# Mutations at the interface of a minibinder for EspC

The surface covered by the binder is a mostly helical face of the target, where an oily, aromatic patch is bordered by charged residues. The target is the excreted virulence factor EspC, a type VII ESX diderm protein from Micromonosporaceae; the chain shown may be one domain of it. The binder is a 74-residue minibinder.

Target sequence: MAGIADRLESAADEVTTVERGLAVHGASPGTFAADRYGGVPGRVGAQLHELWTTTLDSRSRDARDLSRRLAGLAADVRTTTRAYEETDDEAARRINRYAREA

Starting design: SNSIINFIKASPADRMNYLQMFAILDEELEKAKEREERRKAGLPIDPEEEDAFTVEDYEEIKKTVKEKMKALAN

Modelled complex:
Amino acid sequence: MAGIADRLESAADEVTTVERGLAVHGASPGTFAADRYGGVPGRVGAQLHELWTTTLDSRSRDARDLSRRLAGLAADVRTTTRAYEETDDEAARRINRYAREA
Amino acid sequence: SNSIINFIKASPADRMNYLQMFAILDEELEKAKEREERRKAGLPIDPEEEDAFTVEDYEEIKKTVKEKMKALAN
Repeated sequence: MAGIADRLESAADEVTTVERGLAVHGASPGTFAADRYGGVPGRVGAQLHELWTTTLDSRSRDARDLSRRLAGLAADVRTTTRAYEETDDEAARRINRYAREA
Repeated sequence: SNSIINFIKASPADRMNYLQMFAILDEELEKAKEREERRKAGLPIDPEEEDAFTVEDYEEIKKTVKEKMKALAN
């Protein structure tokens, strides 16, 4: 049970690392020639730059959302594990109580 | 671990944006080919398109887009 939570947190950290690495794929307006030309070439370049930027932003948001969900699952697993341990402790206390009455 | 990486790489939004980028480039490539044919035939060019990119220019930009997609996938 605890091992599953640790693996989920490790996976969340891996996703965060991937998200941080997205910055190296950024593009300036000049990448698609948007800043060197006016008219039709400049407008086409601006459209391409916006689509690329939207792509990176979307991937970043998905990675952050996934990392948050994995960390949340890890927290849920820990809570469930703690609840099982508390139930086992309560069962042990009841058995000991019964043994004293016998 | 591999399932998490595959989930990130398979984003549907990325595919739609890539399709839009290539649709824009393919449309502009066809226009550039038509301009080259008109110039060879001595026919007039739309004044708005007098300084538009050539076929070679758009093929180079298309190559750049493919290279960036490939780099992002790795």

At the centre of the patch, the binder's Met21 packs on target residues Phe32, Leu48, Leu51 and Trp52. Nearby, Leu72 of the binder lies against His25, Trp52, Leu56 and Arg59. Binder Phe53 covers Ala33, Tyr37 and Pro41 at one edge. Polar contacts surround this core: binder Ser1 hydrogen-bonds to Glu14, Asn17 to Thr55, and binder residues Asp14 and Glu48 form salt bridges with Arg59 and Arg43.

All of this is computed: a model predicts the structures, and its score for the interface, not a laboratory assay, decides how each variant is labelled. Each variant is compared with the template, the best design so far, which at first is the starting design.

## 1. Ser1 to Asp, Met21 to Ile, Leu72 to Ala

With the starting design as the template, Ser1 to Asp, Met21 to Ile and Leu72 to Ala together lower predicted affinity for the target. The template stays. In it, Ser1 hydrogen-bonds to Glu14, Met21 fills the central patch, and Leu72 packs on His25, Trp52, Leu56 and Arg59. The variant's placement is too uncertain to read new contacts. Alanine's smaller side chain probably leaves part of the Leu72 site unfilled, but the three effects cannot be separated.

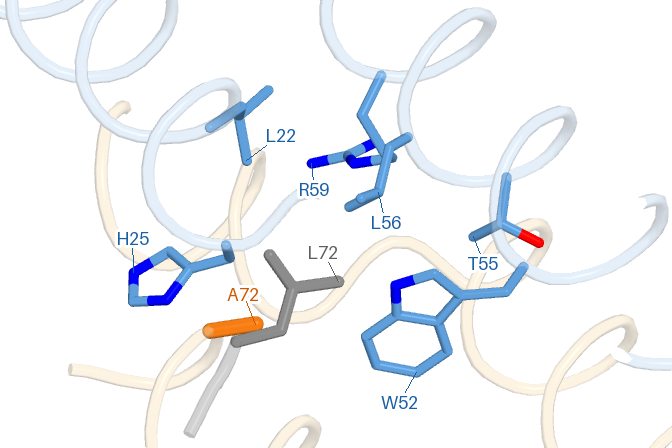
Leu72 to Ala, with the old side chain in gray, the new one in orange and target residues Leu22, His25, Trp52, Thr55, Leu56 and Arg59 in blue. Throughout, dashed lines are the polar contacts of just the one model drawn; some don't hold up in repeat predictions, and the text doesn't count them.

## 2. Tyr58 to Phe, Ala71 to Gln

Should Tyr58 to Phe and Ala71 to Gln be adopted, the target is predicted to be held more weakly. The template is kept. Both residues sit on helix 3 and make only light contacts there, Tyr58 with Val40 and Val44, Ala71 with His25. The first mutation removes a hydroxyl; the second adds a longer, polar side chain. The variant has no reliable placement, and such slight contacts do not explain the loss.

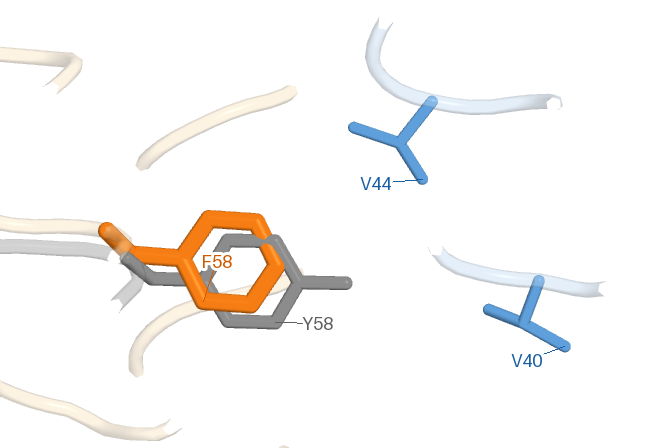
Tyr58 to Phe, shown with target residues Val40 and Val44.

## 3. Asn17 to Thr, Lys68 to Met, Leu72 to Phe

After Asn17 to Thr, Lys68 to Met and Leu72 to Phe, the predicted affinity for the target is lower, and the template does not change. Asn17 hydrogen-bonds to Thr55, Lys68 packs on Trp52, and Leu72 occupies its site beside His25, Trp52, Leu56 and Arg59. The model gives no trustworthy view of the replacements. Phenylalanine is bulkier than leucine and may fit poorly at position 72, though either of the other mutations could be responsible.

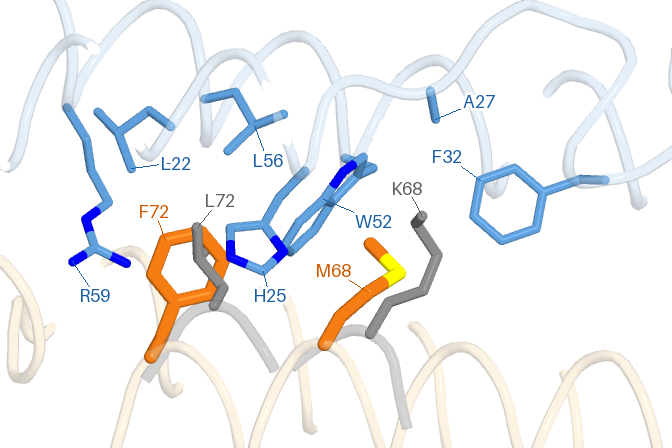
Leu72 to Phe and Lys68 to Met, shown with target residues Leu22, His25, Ala27, Phe32, Trp52, Leu56 and Arg59.

## 4. Lys9 to Arg, Asn17 to Ala, Leu72 to Pro

With the same template as the baseline, Lys9 to Arg, Asn17 to Ala and Leu72 to Pro are predicted to lower affinity for the target. The template remains. Lys9, in a loop, only grazes Arg59, and its mutation keeps the positive charge. Alanine at 17 cannot make the side-chain hydrogen bond to Thr55 that asparagine makes. Proline tends to disrupt helices, so it may disturb helix 3 around position 72. The new contacts are unresolved, and the blame cannot be divided.

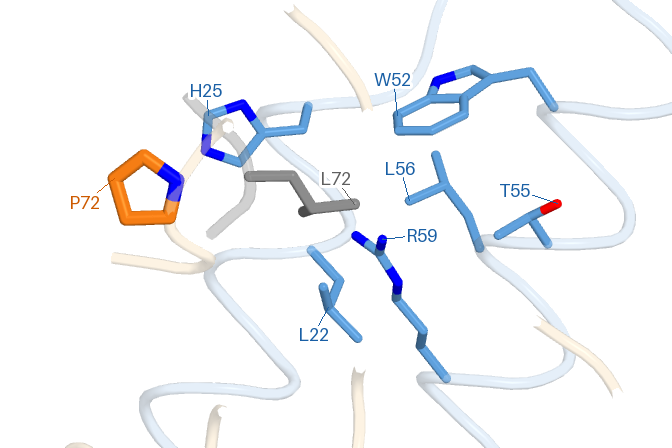
Leu72 to Pro, shown with target residues Leu22, His25, Trp52, Thr55, Leu56 and Arg59.

## 5. Ile8 to Gln

Should Ile8 to Gln be adopted, the target is predicted to be held about equally tightly, so the template is retained. Ile8, on helix 1, packs on Val15, Arg59 and Leu66. Gln8 keeps no steady contact with the target, and elsewhere Met21 loses its packing on Trp52 and Ile24 its packing on Leu48. The unchanged affinity is surprising given these losses, and the contacts do not explain it.

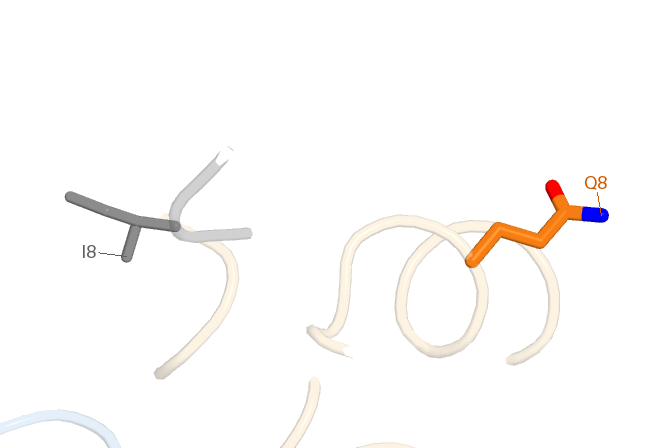
Ile8 to Gln, with the old binder laid onto the new pose and no target residue close enough to be drawn.

## 6. Ala52 to Gly

After Ala52 to Gly, the predicted affinity for the target is higher, and this variant becomes the template. Ala52 lies in the loop before helix 3, where it lightly touches Pro41. With glycine there, the binder's backbone hydrogen-bonds to Arg36. Glycine is smaller and more flexible than alanine, which may let the loop settle closer to the target. As the only mutation, it accounts for the whole predicted gain.

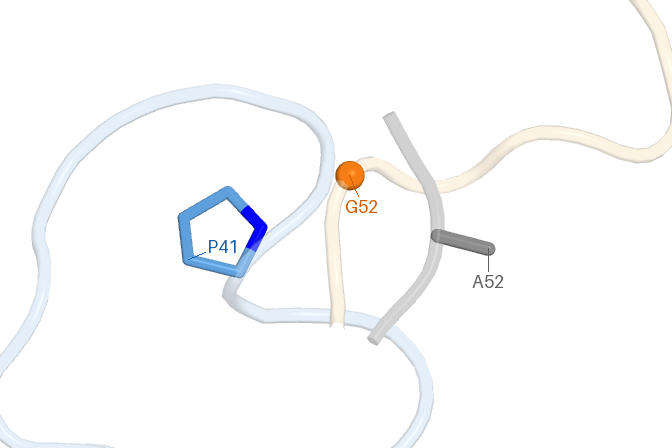
Ala52 to Gly, shown with target residue Pro41.

## 7. Ser11 to Gly, Asp57 to Phe

With the Gly52 design as the template, Ser11 to Gly and Asp57 to Phe raise predicted affinity for the target. Both are carried forward. Ser11 only brushes Asp62, and Gly11 has no steady contact. Asp57, on helix 3, packs on Ala34 and Arg36 and forms a salt bridge with Arg36. Phe57 gives that up and packs instead on Ala33, Tyr37 and Pro41. The aromatic ring probably suits this apolar group better than a carboxylate does, although the pair was not separated. The gain comes despite losses near Arg59, where Lys9 no longer packs and the backbone of Leu72 no longer hydrogen-bonds.

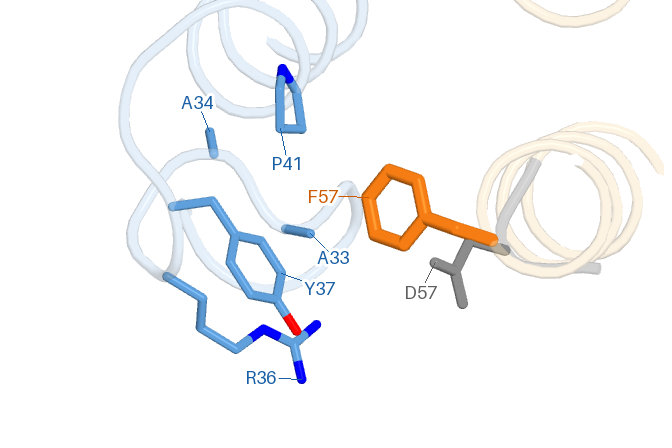
Asp57 to Phe, shown with target residues Ala33, Ala34, Arg36, Tyr37 and Pro41.

## 8. Phe57 to Ala

Should Phe57 to Ala be adopted, the target is predicted to be held far more weakly. The template keeps Phe57. Its ring packs on Ala33, Tyr37 and Pro41, whereas Ala57 reaches nothing steadily. Phe53 picks up packing on Ala33, but Ile24 loses Val44 and Thr64 loses Phe32. This is a lone mutation, so the large loss belongs to position 57, most likely because alanine is too small to cover the patch.

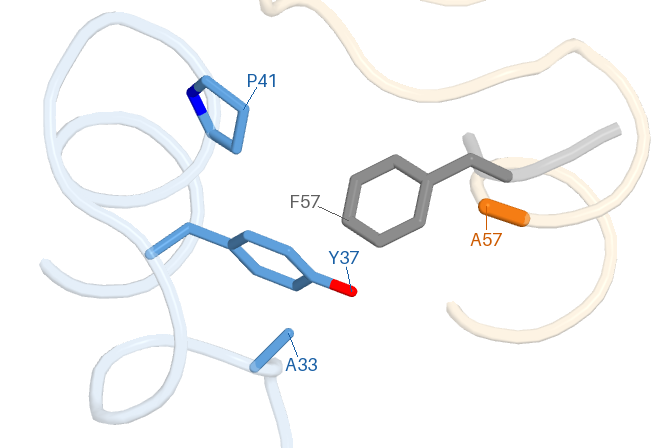
Phe57 to Ala, shown with target residues Ala33, Tyr37 and Pro41.

## 9. Glu28 to Asp, Phe53 to Tyr

After Glu28 to Asp and Phe53 to Tyr, the predicted affinity for the target is far lower, and the template is unchanged. Glu28, on helix 2, packs on Val44; Phe53, in the loop before helix 3, packs on Tyr37 and Pro41. Aspartate keeps the charge but is shorter, so it may not reach Val44 as well. Tyrosine adds a hydroxyl to the ring. No dependable contacts are available for either, and the two effects remain entangled.

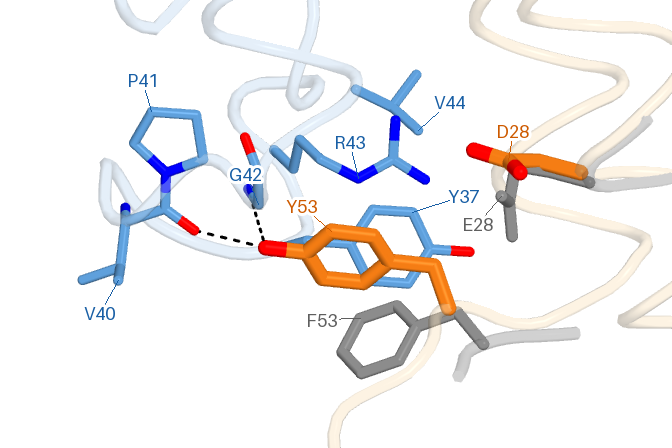
Phe53 to Tyr and Glu28 to Asp, shown with target residues Tyr37, Val40, Pro41, Gly42, Arg43 and Val44.

## 10. Ile4 to Ala, Met69 to Ile

With the Phe57 design still the template, Ile4 to Ala and Met69 to Ile raise predicted affinity for the target, and the pair enters the template. Ile4, on helix 1, lightly touches Ala11, Val15, Leu66 and Leu70; Ala4 still grazes Val15 and Leu66. On helix 3, residue 69 lies just within reach of Trp52 before and after. Contacts shrink slightly at one site and hold at the other, so they do not account for the gain.

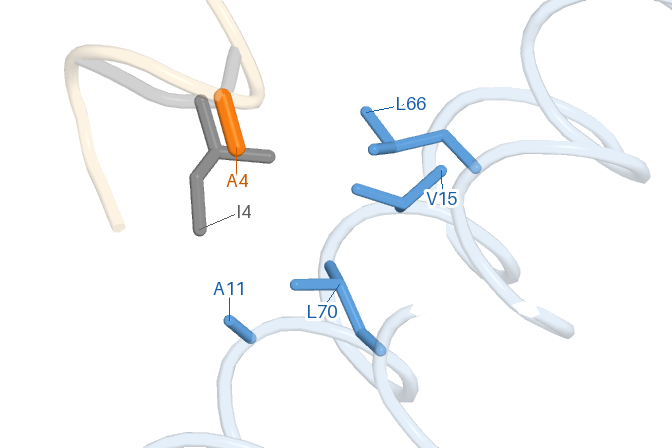
Ile4 to Ala, shown with target residues Ala11, Val15, Leu66 and Leu70.

## 11. Ser3 to Val, Ile8 to Lys, Gln20 to Lys

Should Ser3 to Val, Ile8 to Lys and Gln20 to Lys be adopted, the target is predicted to be held more tightly. All three join the template. Val3 lightly touches Val15, Leu66 and Leu70, where Ser3 has no steady contact. Ile8 packs on Asp62, Ala63 and Leu66; Lys8 packs on Val18, and its backbone hydrogen-bonds to Arg59. Residue 20 packs on Leu51 throughout. Phe7 gains packing on Val18, Arg59 and Asp62, while Ile5 loses Glu14 and the backbone of Lys9 loses its hydrogen bond to Arg59. The added apolar contact around Phe7 may help, but no single mutation can be credited.

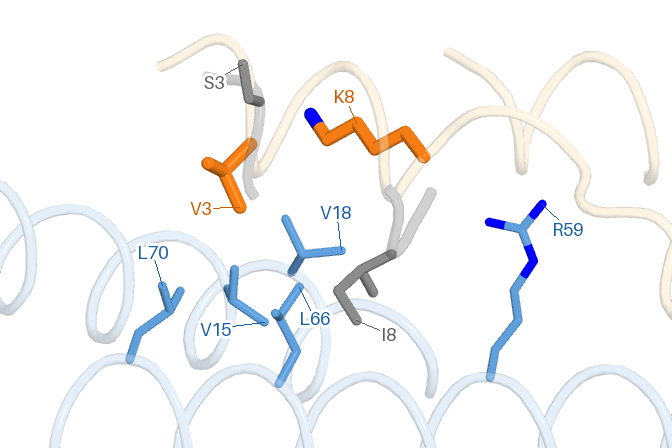
Ile8 to Lys and Ser3 to Val, with the old binder laid onto the new pose and target residues Val15, Val18, Arg59, Leu66 and Leu70 drawn.

## 12. Val3 to Thr, Glu28 to Lys, Leu72 to Glu

After Val3 to Thr, Glu28 to Lys and Leu72 to Glu, the predicted affinity for the target is far lower, and the template stands. Val3 makes light apolar contacts, Glu28 packs on Val44, and Leu72 packs on His25, Trp52, Leu56 and Arg59. The variant's own contacts cannot be read with confidence. A charged glutamate is probably a poor match for the apolar surface of Trp52 and Leu56, even with Arg59 nearby, but the mutations at 3 and 28 may also contribute.

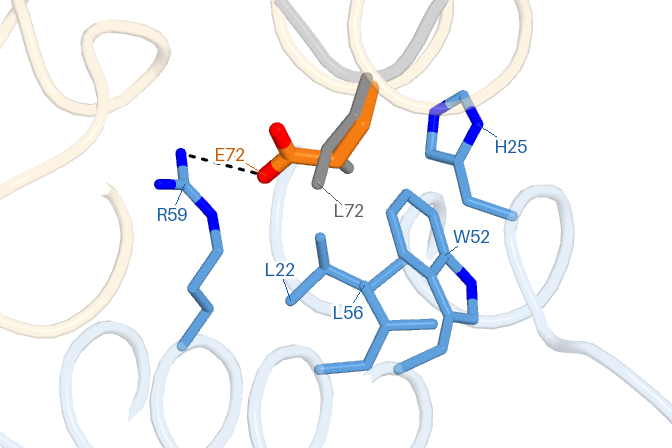
Leu72 to Glu, shown with target residues Leu22, His25, Trp52, Leu56 and Arg59.

## 13. Ser1 to Arg, Glu28 to Tyr, Phe53 to Met

With the template as the baseline, Ser1 to Arg, Glu28 to Tyr and Phe53 to Met greatly lower predicted affinity for the target. None is kept. Ser1 hydrogen-bonds to Glu14 through both backbone and side chain; Arg1 only grazes it. Tyr28 holds Val44 and adds Val40, and Met53 still packs on Tyr37 and Pro41. Elsewhere, Ile24 and Tyr58 lose packing on Val44, and the side chain of Asp51 loses its hydrogen bond to the backbone of Val40. The lost polar contacts may explain part of the drop, but its source is not isolated.

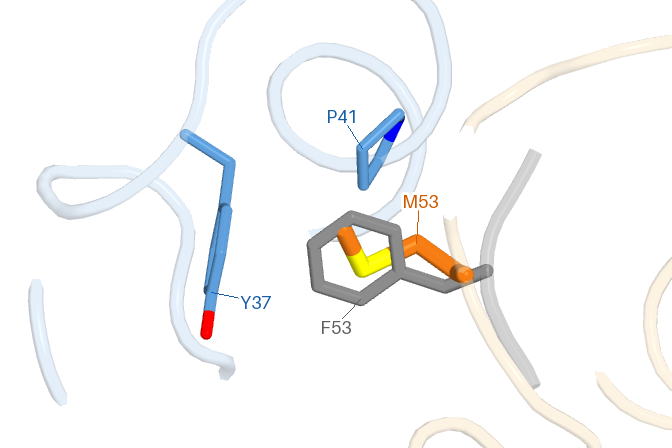
Phe53 to Met, shown with target residues Tyr37 and Pro41.

## 14. Ala10 to Ser, Lys20 to Gln, Phe53 to Ala

Should Ala10 to Ser, Lys20 to Gln and Phe53 to Ala be adopted, the target is predicted to be held about equally tightly, and the template is not replaced. Residue 10 lightly touches Arg59 in both designs, and residue 20 packs on Leu51 in both. Ala53 keeps Pro41 but gives up Tyr37. Phe57 also covers Tyr37 and Pro41 in the template, which may make the ring at 53 less necessary.

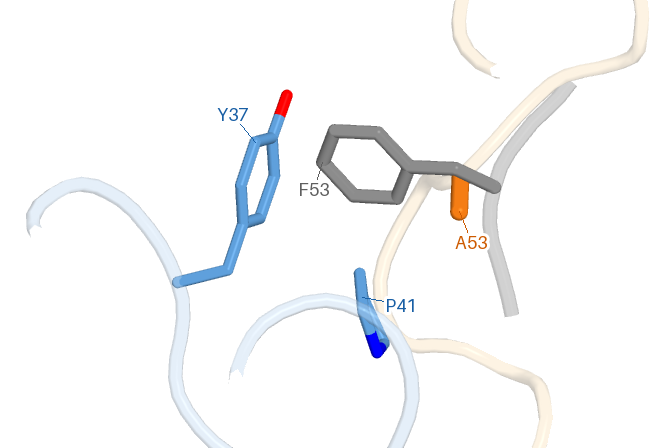
Phe53 to Ala, shown with target residues Tyr37 and Pro41.

## 15. Lys9 to Gln, Ile61 to Val

After Lys9 to Gln and Ile61 to Val, the predicted affinity for the target is about the same, and the template stays. Residue 9 only grazes Arg59, with or without its charge. Ile61, on helix 3, packs on Phe32; Val61 makes lighter contact with Phe32 and Leu48. Valine is only slightly smaller and equally apolar, which probably explains why the change is tolerated.

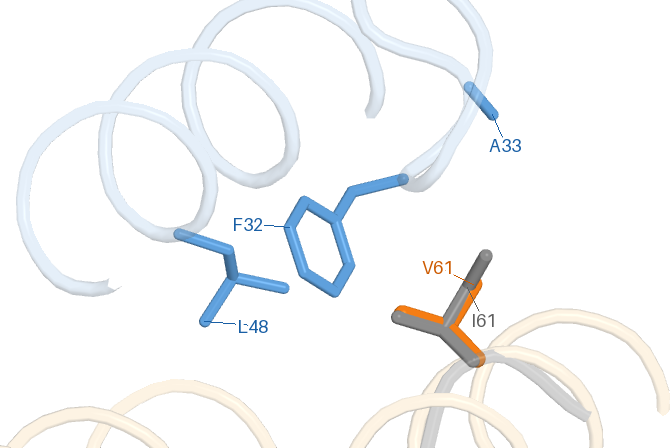
Ile61 to Val, shown with target residues Phe32, Ala33 and Leu48.

## 16. Glu28 to Thr, Gly52 to Leu, Lys68 to Thr

With the template unchanged, Glu28 to Thr, Gly52 to Leu and Lys68 to Thr greatly lower predicted affinity for the target. The template is kept. Glu28 packs on Val44, and Gly52 lies lightly against Val40. The Lys68 side chain hydrogen-bonds to the backbone of His25 and Gly26 and packs on Thr31, Phe32 and Trp52. Threonine is much shorter and probably cannot span all of these contacts. The variant's placement is unreliable, and the three effects stay mixed.

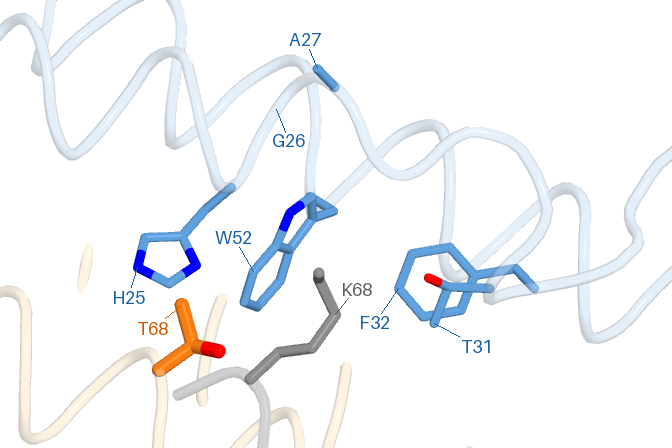
Lys68 to Thr, shown with target residues His25, Gly26, Ala27, Thr31, Phe32 and Trp52.

## 17. Ser1 to Glu, Leu72 to Met

Should Ser1 to Glu and Leu72 to Met be adopted, the target is predicted to be held far more weakly. The template retains Ser1 and Leu72. Glu1 loses both hydrogen bonds to Glu14, and two negative charges would probably repel each other there. Met72 keeps every Leu72 contact and adds Leu22, so its packing does not explain the drop. Asp51 also loses its contacts with Val40, and Lys68 its packing on Phe32. The pair remains unseparated.

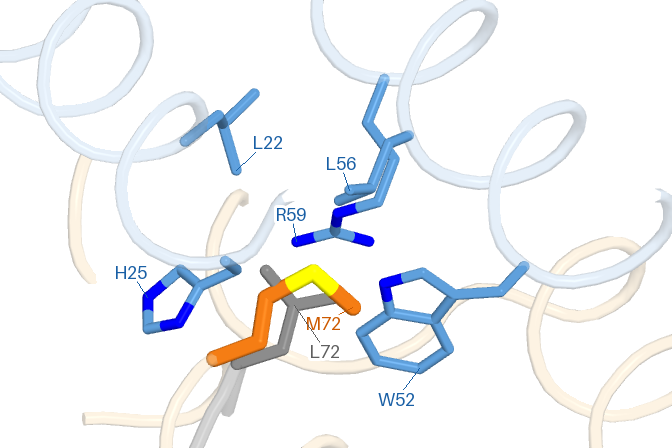
Leu72 to Met, shown with target residues Leu22, His25, Trp52, Leu56 and Arg59.

## 18. Ala10 to Met, Met21 to Tyr

After Ala10 to Met and Met21 to Tyr, the predicted affinity for the target is far lower, and the template is retained. Met10 loses the light touch on Arg59. Met21 packs on Phe32, Leu48, Leu51 and Trp52; Tyr21 keeps only Leu48 of these, while packing on Val44 and Gln47 and hydrogen-bonding to Gln47. Ile24 loses Val44 and Gln47, and Asp51 loses its hydrogen bond to Val40. The larger, more polar tyrosine probably suits the central patch less well, though Met10 may share the blame.

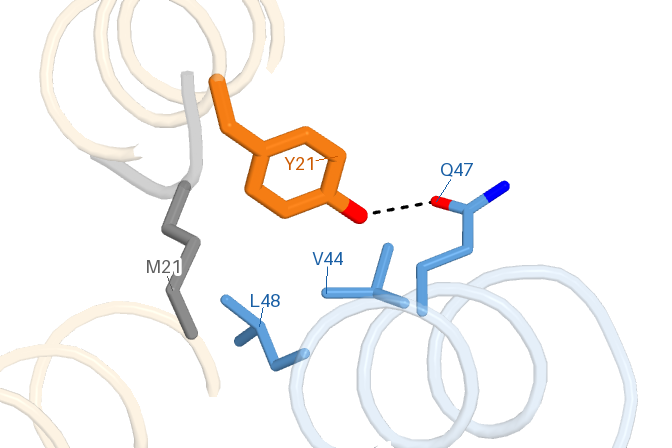
Met21 to Tyr, with the old binder laid onto the new pose and target residues Val44, Gln47 and Leu48 drawn.

## The best design

The overall best is the template set by variant 11, predicted to bind far more tightly than the starting design. It carries Ser3 to Val, Ile4 to Ala, Ile8 to Lys, Ser11 to Gly, Gln20 to Lys, Ala52 to Gly, Asp57 to Phe and Met69 to Ile.

Final design: SNVAINFKKAGPADRMNYLKMFAILDEELEKAKEREERRKAGLPIDPEEEDGFTVEFYEEIKKTVKEKIKALAN

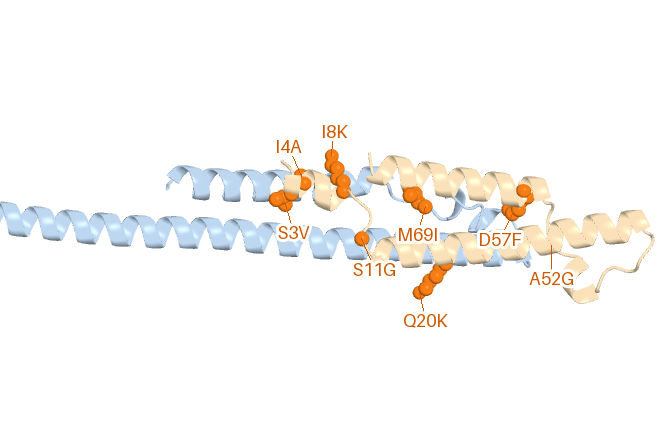
The whole final complex, with the target in pale blue, the binder in pale orange and the side chains that differ from the start as orange spheres.

## What this target wants from a binder

The predictions favor an apolar core with well-placed polar contacts around it. The clearest lesson is at binder position 57: a large aromatic side chain suits Ala33, Tyr37 and Pro41, and cutting it back to alanine alone is very costly. Glycine at 52 is also supported by a lone mutation, while leucine there appears only in a much weaker combination.

Other preferences are less certain because mutations came together. Leucine is the safest choice at 72, beside His25, Trp52, Leu56 and Arg59: Ala, Phe, Pro, Glu and Met all occur in weaker variants. Methionine at 21 suits the patch formed by Phe32, Leu48, Leu51 and Trp52, and neither Ile nor Tyr appears in a successful replacement. Glutamate at 28 is best left alone, since Asp, Lys, Tyr and Thr all accompany large losses.

Among the polar positions, the predictions favor a small serine at 1 near Glu14, asparagine at 17 near Thr55, and a long, positively charged lysine at 68 that reaches the backbone of His25 and Gly26. Loss of the Asp51 hydrogen bond to Val40 accompanies several large drops, so that contact also merits protection.

Some sites are more forgiving. Position 8 accepts Gln at no predicted cost, and Lys within a stronger combination. Position 61 tolerates Val, and 53 tolerates Ala in a combination, although Tyr and Met there accompany large losses. What to avoid, then, is shrinking the aromatic contact at 57, placing charge at 72, or trading away the polar contacts at the rim without a clear replacement.